Interviewer: The target is a GNAT family N-acetyltransferase from Alphaproteobacteria.

Target sequence: MIACLSEPMAGDGVSALPFDETLRAALKAACAEDDRIWQIYSLDFGPDGFDASIDRFVRNPLNRVFVLFEGRDLAGMSSFLGIDESRQVLEIGGTYYRPHLRGTGFNFRAKDMMLRRAFECGIRRAEFRVDVRNARSQAALARLGAVREGVIRADRITWTGHVRDTAIYSILQEEWPPARNLG

Starting minibinder: MKSKKSVFKAFGRLIKKFRDVAESEEFKEALKNGSLDEFEKVIKKILEKLGQAQYAPALLASFYIALK

Here is the predicted structure of the unmutated complex.
């Protein structure tokens, strides 16, 4: 399971390479293109916090961090987080796309690639944990067909000191890929 | 940025995720020659032979990033 989740993946013009130190500076620069978005993230991947935040993600043995590409263009990042082999559950999170990719259909292609890999590797349930203040991410999850399961109140303290309520969404293995146009 | 040998070594660590490509004679020869144009052609050819052509753009992008 974990070895399968560690492999590079690709689909529909999107690919993901495992994070490597040779990509650190370029990913950091990509994350710096939006200086506002990090205010509603648990960790700061902006210019001042990037190195500490990426190191925390990478050091966790239950995480697999990926750098995303659209063709030759570095697109951002996303991760398999908290991989639980015994429950066959993981979170897809730590997701950032460069601003020019937002609203272009890139999110669906990236999520499709990652969900297919997760389910092929034996995951049964993919979770998404989103700050309730993040309306865009919640809307994007709803468009994917993810099921909103509830809110964990006072779930964590973000890097800004905000006590975050977290919306929980899920996609199950049997739900992906979604039925297209009224099967 | 680092010397040419250092960049190829760093790229080799990244491409290790594509084990069959990293083990090929064509890739090893491209690393020895150090020609960027020849390297790009060789990596595309190797990935195509291995049925992994979909990774060529990302791998080449990561290689050029490592050169900086």
């Amino acid at each position: 399971m974990i070895a399968c989740l560690s492999e590079p993946m690709a689909g529909d013009g999107v690919s993901a390479l495992p994070f490597d130190e040779t990509l650190r500076a370029a990913l950091k620069a990509a994350c710096a293109e939006d200086d506002r978005i990090w205010q509603i993230y648990s960790l700061d991947f902006g210019p001042d916090g990037f190195d500490a935040s990426i190191d925390r993600f990478v050091r966790n043995p239950l995480n697999r961090v990926f750098v995303l590409f659209e063709g030759r263009d570095l697109a951002g990042m996303s991760s398999f987080l908290g991989i639980d082999e015994s429950r066959q559950v993981l979170e897809i999170g730590g997701t950032y796309y460069r601003p020019h990719l937002r609203g272009t259909g890139f999110n669906f292609r990236a999520k499709d690639m990652m969900l297919r890999r997760a389910f092929e590797c034996g995951i049964r349930r993919a979770e998404f944990r989103v700050d309730v203040r993040n309306a865009r991410s919640q809307a994007a999850l709803a468009r994917l067909g993810a099921v909103r399961e509830g809110v964990i109140r006072a779930d964590r303290i973000t890097w800004t000191g905000h006590v975050r309520d977290t919306a929980i969404y899920s996609i199950l293995q049997e739900e992906w890929p979604p039925a297209r146009n009224l099967g | 940025m680092k010397s040419k040998k250092s960049v190829f070594k760093a790229f080799g660590r990244l491409i290790k995720k594509f084990r069959d490509v990293a083990e090929s004679e064509e890739f090893k020869e491209a690393l020895k020659n150090g020609s960027l144009d020849e390297f790009e052609k060789v990596i595309k050819k190797i990935l195509e032979k291995l049925g992994q052509a979909q990774y060529a753009p990302a791998l080449l992008a990561s290689f050029y990033i490592a050169l900086k």

Designer: All structures and binding outcomes here come from a prediction model, not from measurement.

Interviewer: The first step is A10G/E40F. Binder Ala10 grazes target Asp20 and Thr22, while Glu40 forms a salt bridge with target Arg72. What happens?

Designer: Computed binding goes down, with no reliable pose, so the starting design remains the incumbent. Phenylalanine cannot keep the salt bridge, and glycine may loosen the first helix.

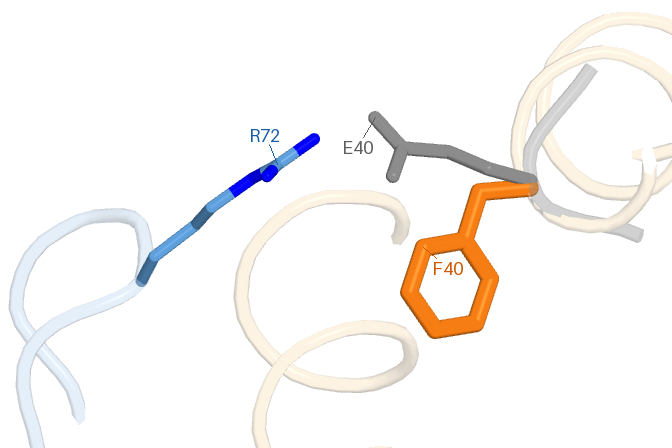
E40F near target Arg72, with the old side chain gray, the new one orange and target residues blue. Each close-up shows one of several predicted models, with close polar atoms joined by dashes; a bond that most other predictions lack is treated as absent in the text.

Interviewer: What about P57A/A66E? Pro57 rests on target Gly71 and Arg72, and Ala66 on target Thr22.

Designer: Predicted binding is much weaker, and the placement uncertain. A charge may be unwelcome against Thr22, though losing the proline could also matter.

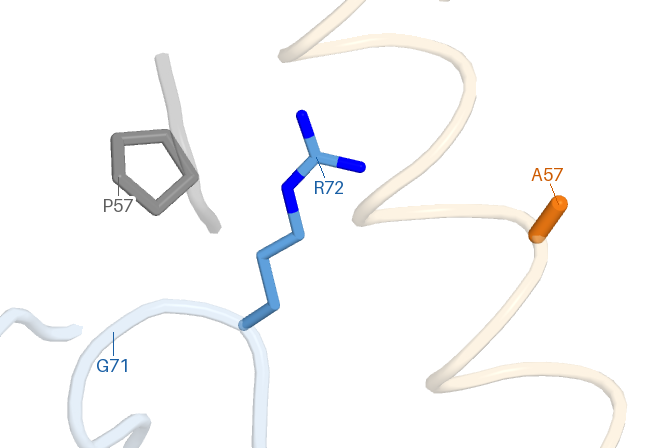
P57A overlaid on the earlier pose, with target Gly71 and Arg72.

Interviewer: And R19P/A66I? Arg19 has no consistent target contact, and Ala66 again meets target Thr22.

Designer: The pair is predicted to boost binding and becomes the incumbent. Ile66 still lies on Thr22, perhaps covering it better. Pro19 makes no lasting contact, and binder Leu59 eases off target Leu17. Neither edit can take sole credit.

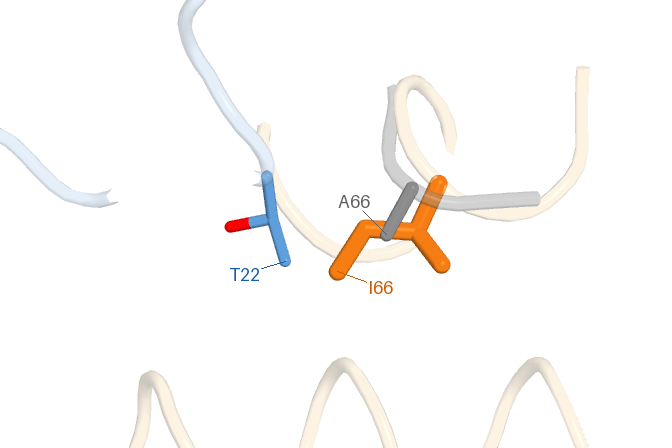
A66I beside target Thr22.

Interviewer: Next is E40Y/Q54I. Glu40 pairs with target Arg72, and Gln54 leans on target Ala10.

Designer: By the model, this variant is far less likely to bind, and it finds no settled position. Losing the salt bridge is a plausible cause, although the isoleucine may contribute.

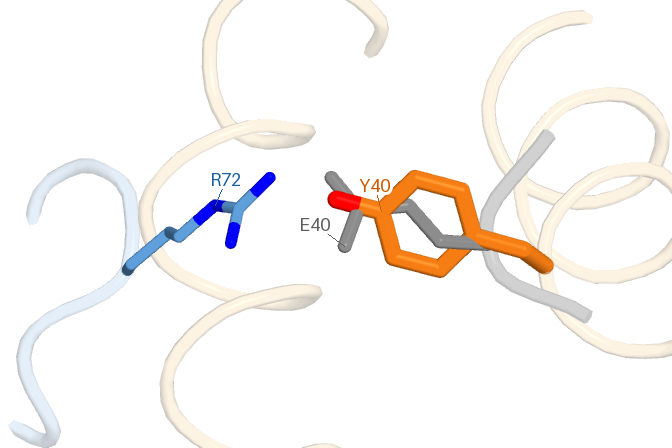
E40Y overlaid on the earlier pose, with target Arg72.

Interviewer: How does K17Q/P57D fare? Lys17 touches target Pro18, and Pro57 lies against target Gly71 and Arg72.

Designer: Computed binding goes up, making this the incumbent. Gln17 keeps its packing and adds a hydrogen bond to the Pro18 backbone. Asp57 keeps both contacts and gives Arg72 a second salt bridge. These gains probably outweigh a lost hydrogen bond from binder Tyr55 to the backbone of target Met9.

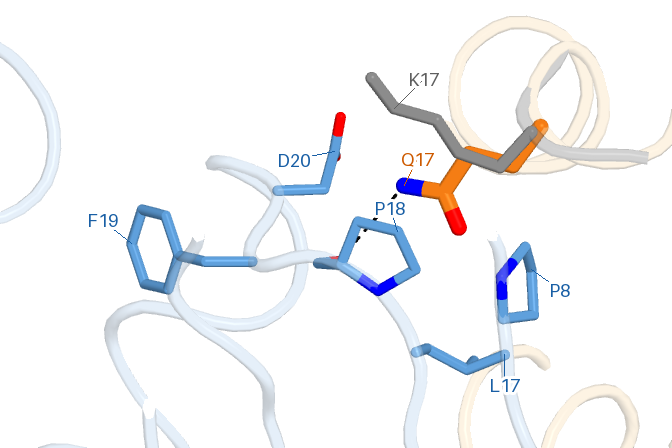
K17Q with target Pro8, Leu17, Pro18, Phe19 and Asp20.

Interviewer: In R13D/K44Y, Arg13 only brushes target Thr22, and Lys44 sits near the like charge of target Arg72. What is the result?

Designer: It is predicted to be strongly deleterious, with no dependable pose. Removing a repulsion might seem helpful, so the old contacts don't explain this.

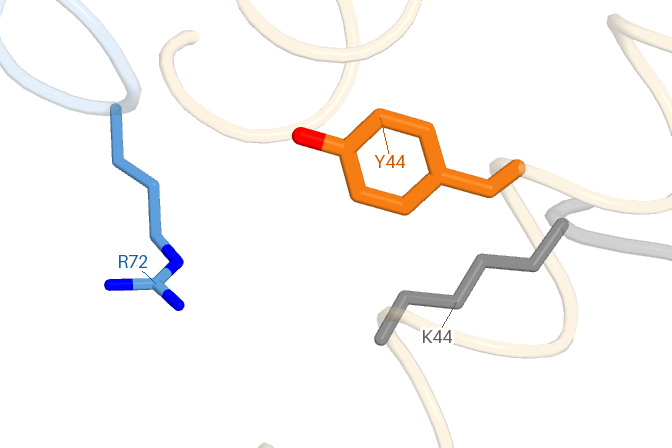
K44Y near target Arg72.

Interviewer: What of F18Y/A58S? Phe18 covers target Pro8 and Leu17, while Ala58 nestles against target Leu17 and Phe69.

Designer: Computed binding drops sharply. Ser58 keeps its contacts and hydrogen-bonds to target Ser15, but Tyr18 loses Leu17, and binder Gln17 loses its bond to Pro18. Hydroxyl groups probably suit this hydrophobic patch poorly.

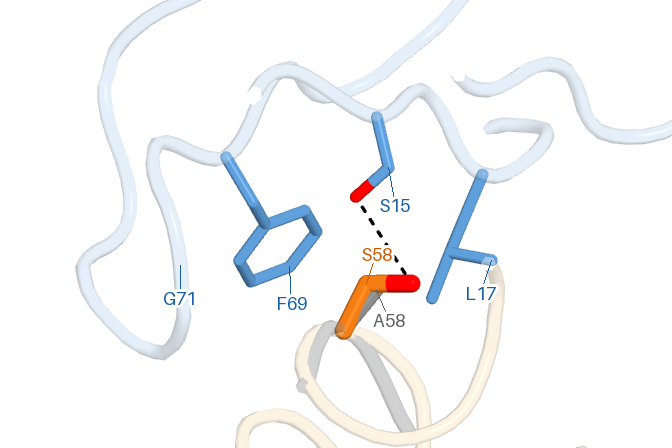
A58S with target Ser15, Leu17, Phe69 and Gly71.

Interviewer: Take E40D/A61E. Glu40 bridges to target Arg72, and Ala61 sits against target Phe69 and Arg72.

Designer: Predicted binding is far weaker, and no clear arrangement emerges. Aspartate may be too short to reach Arg72, and glutamate may crowd a charge against Phe69.

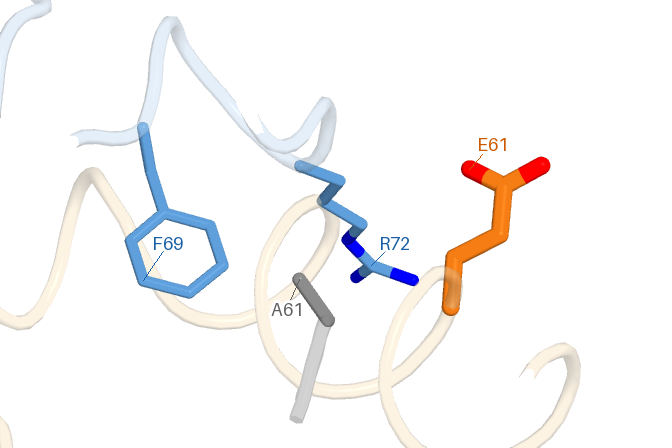
A61E overlaid on the earlier pose, with target Phe69 and Arg72.

Interviewer: And F18A/Y64R? Phe18 contacts target Pro8 and Leu17, while Tyr64 skims target Arg72.

Designer: This is predicted to diminish binding greatly, leaving the pose in doubt. Alanine likely leaves a gap where the ring was, and the new arginine could repel Arg72.

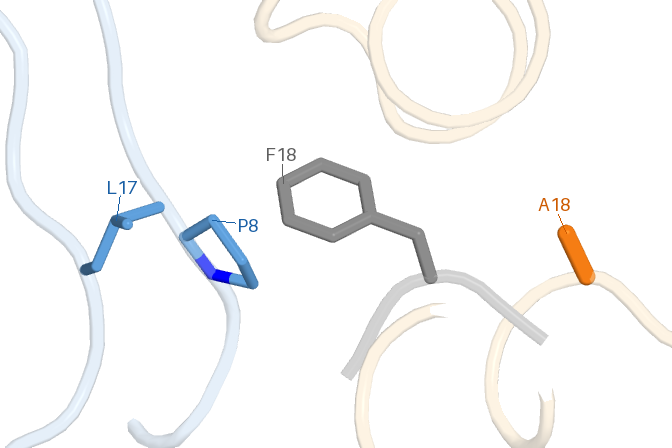
F18A overlaid on the earlier pose, with target Pro8 and Leu17.

Interviewer: Next comes R13S/D57W. Arg13 grazes target Thr22, and Asp57 touches target Gly71 and pairs with Arg72.

Designer: The model rates it much less likely to bind and cannot place it reliably. Tryptophan gives up the salt bridge and may be too bulky for this target loop.

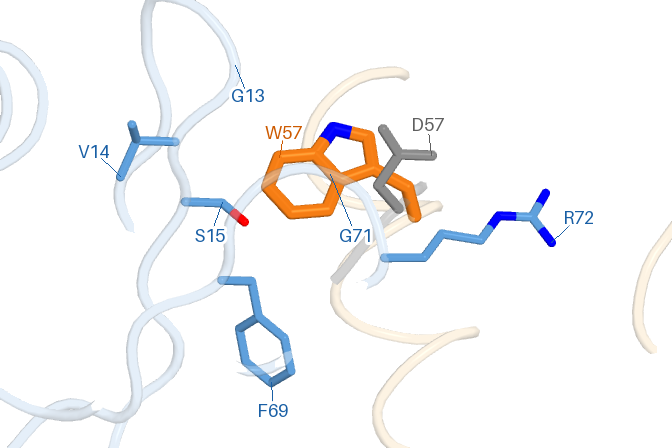
D57W overlaid on the earlier pose, with target Gly13, Val14, Ser15, Phe69, Gly71 and Arg72.

Interviewer: What does I65V/I66L do? Ile65 lies on target Leu23 and Ala26, and Ile66 on target Thr22.

Designer: Computed binding falls steeply. Val65 keeps Ala26 but no longer reaches Leu23, while Leu66 still meets Thr22. The fit against this target helix may depend on shape as well as hydrophobicity.

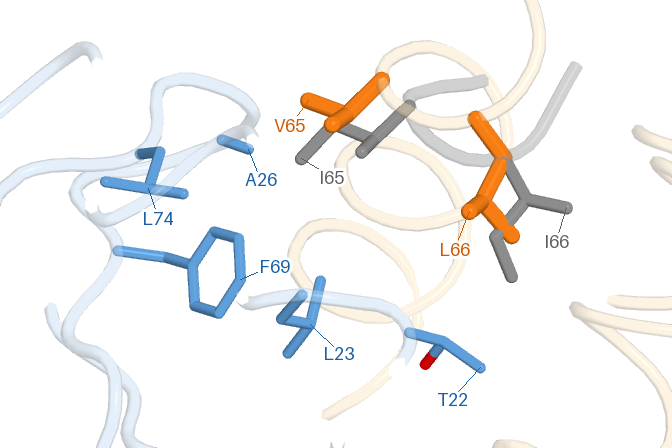
I65V/I66L with target Thr22, Leu23, Ala26, Phe69 and Leu74.

Interviewer: How about E40K/L59V? Glu40 pairs with target Arg72, and Leu59 only skims target Leu17.

Designer: The pair is predicted to be highly deleterious, with no trustworthy pose. Lysine presumably turns attraction to Arg72 into repulsion, and valine is less suited to a helix.

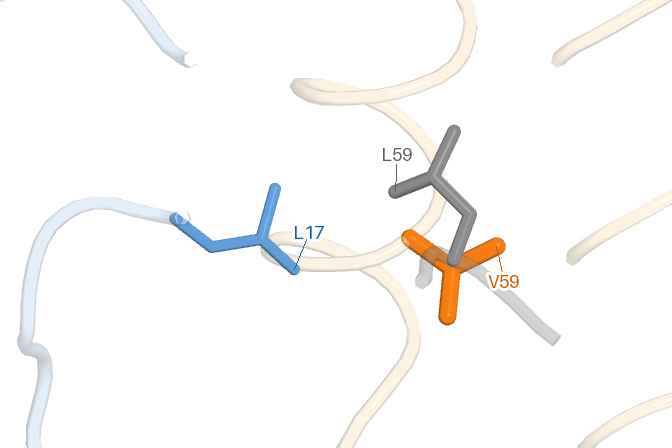
L59V near target Leu17.

Interviewer: Consider A10Y/A58M. Binder Ala10 brushes target Thr22, and Ala58 fits against target Leu17 and Phe69.

Designer: Predicted binding is much weaker. Yet Tyr10 now rests on Thr22, and Met58 adds target Ser15 and Ala16 to its contacts. The extra bulk may keep the binder from seating well.

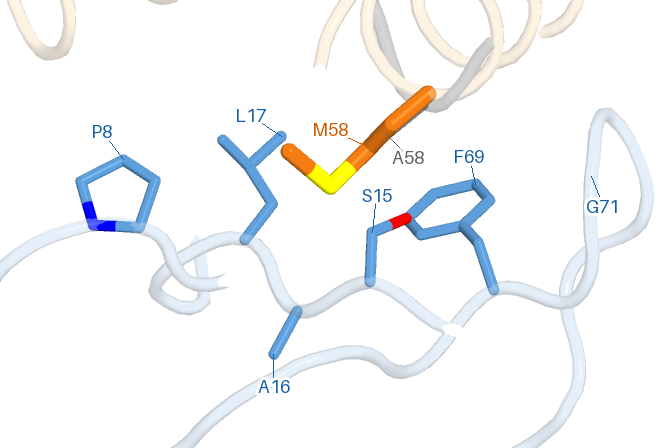
A58M with target Pro8, Ser15, Ala16, Leu17, Phe69 and Gly71.

Interviewer: And Q17M/I65Q? Gln17 packs and hydrogen-bonds with target Pro18, while Ile65 touches target Leu23 and Ala26.

Designer: The change is predicted to be about neutral, so the incumbent stays. Met17 trades the hydrogen bond for broader packing across target Pro8, Leu17 and Pro18. Gln65 keeps only Ala26. Gains and losses may cancel.

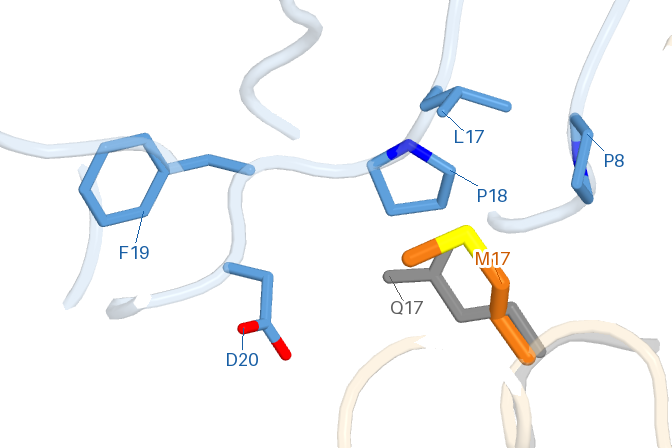
Q17M with target Pro8, Leu17, Pro18, Phe19 and Asp20.

Interviewer: What about Y55F/S62A? Tyr55 lies along target Pro8, Met9 and Ala10, hydrogen-bonding to the Pro8 backbone. Ser62 lightly touches target Leu17, Leu23 and Phe69.

Designer: This variant is more likely to bind, by the model, and becomes the incumbent. Phe55 keeps the packing without the hydrogen bond, and Ala62 just grazes Leu17 and Leu23. Shedding hydroxyls beside nonpolar residues may help, and alanine favors the helix, but the two effects aren't separated.

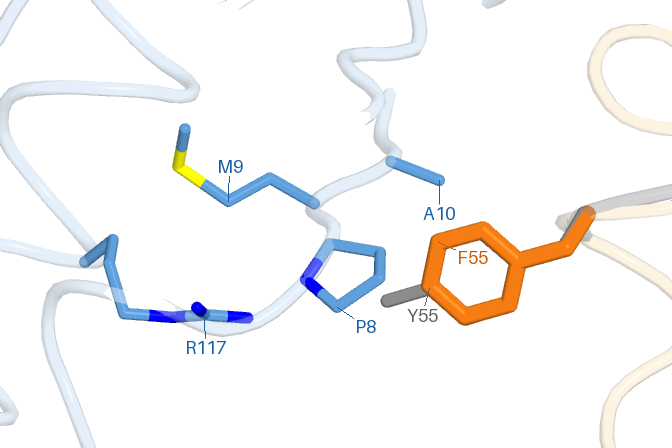
Y55F with target Pro8, Met9, Ala10 and Arg117.

Interviewer: Next is Q54S/D57Q. Gln54 leans on target Ala10, and Asp57 meets target Gly71 and bridges to Arg72.

Designer: Computed binding goes far down. Ser54 makes only glancing contacts, and Gln57 offers Arg72 a neutral hydrogen bond, probably a poor substitute for the salt bridge. Binder Gln17 also gains contact with target Pro8 but loses its bond to Pro18.

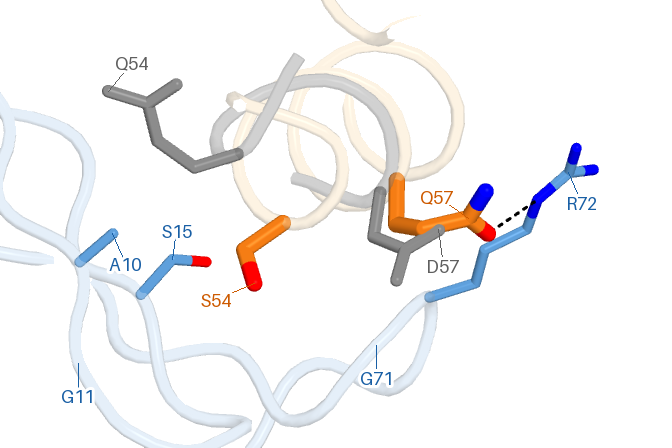
Q54S/D57Q with target Ala10, Gly11, Ser15, Gly71 and Arg72.

Interviewer: How does A10H/L14Q turn out? Binder Ala10 grazes target Thr22, and Leu14 rests on target Asp20 and Leu23.

Designer: It is predicted to diminish binding severely. His10 settles on Thr22, and Gln14 hydrogen-bonds to Asp20 but loses Leu23. Binder Gln17 again swaps its Pro18 bond for contact with Pro8. The new polar contact seemingly cannot replace hydrophobic packing, though histidine's size may also hurt.

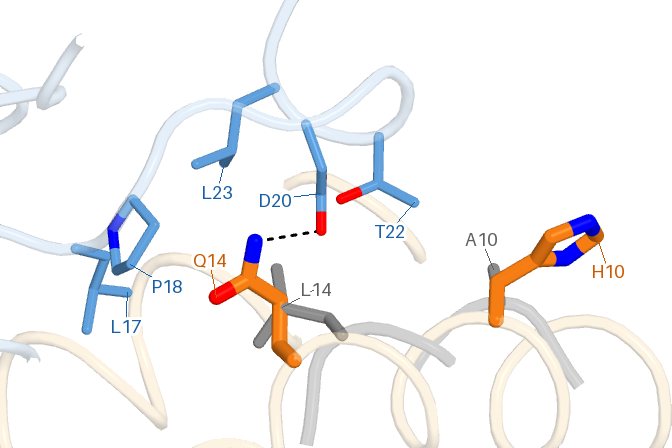
A10H/L14Q with target Leu17, Pro18, Asp20, Thr22 and Leu23.

Interviewer: And F18R/I66L? Phe18 covers target Pro8 and Leu17, and Ile66 sits on target Thr22.

Designer: Predicted binding is far weaker. Arg18 holds no consistent contact, while Leu66 stays on Thr22. Binder Leu59 gains target Leu17, but Ile65 loses target Leu23. Removing the ring is a likely cause, although Leu66 also appeared in an earlier losing pair.

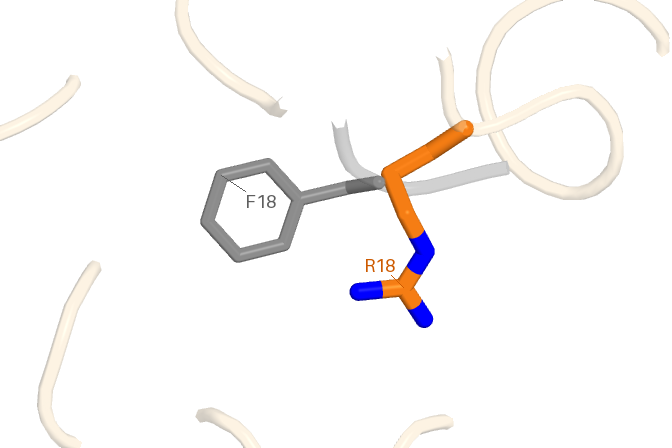
F18R with the old binder overlaid on the new pose and no target residue close enough to draw.

Interviewer: Which design comes out best overall?

Designer: The incumbent, carrying K17Q/R19P/Y55F/P57D/S62A/A66I. Its predicted binding is far stronger than the starting design's, and its interface is modelled with confidence.

Final sequence: MKSKKSVFKAFGRLIKQFPDVAESEEFKEALKNGSLDEFEKVIKKILEKLGQAQFADALLAAFYIILK

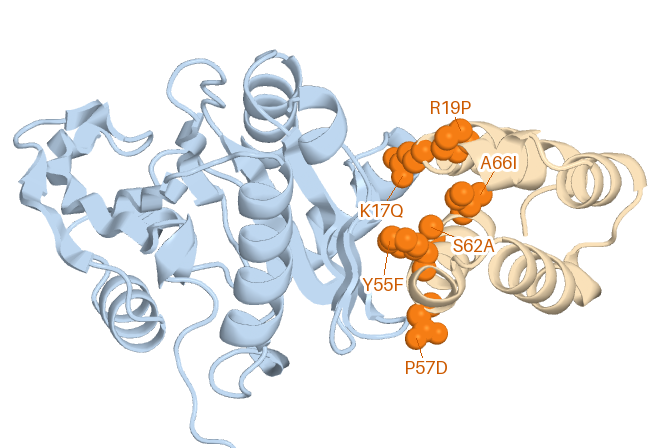
The final complex, with the target pale blue, the binder pale orange and side chains that differ from the start as orange spheres.

Interviewer: What does this target want from a binder?

Designer: Every step pairs two edits, so lessons about single positions are inferences. The predictions favor acids around target Arg72, namely binder Glu40 and Asp57, with Leu60 packing alongside. They also favor hydrophobic cover: Phe18 on target Pro8 and Leu17, Phe55 along target Pro8 to Ala10, and Leu14, Ile65 and Ile66 against the target helix bearing Thr22, Leu23 and Ala26.

Small nonpolar side chains appear to suit binder positions 58, 61 and 62, near target Leu17 and Phe69. Binder Gln54 rests on target Ala10, and Gln17 bonds to the target backbone, though methionine at 17 with glutamine at 65 is tolerated.

The predictions argue against replacing either acid or Phe18, enlarging binder Ala10 or Ala58, and putting glutamate at 61 or 66. They also disfavor gaining a hydrogen bond at the expense of hydrophobic packing.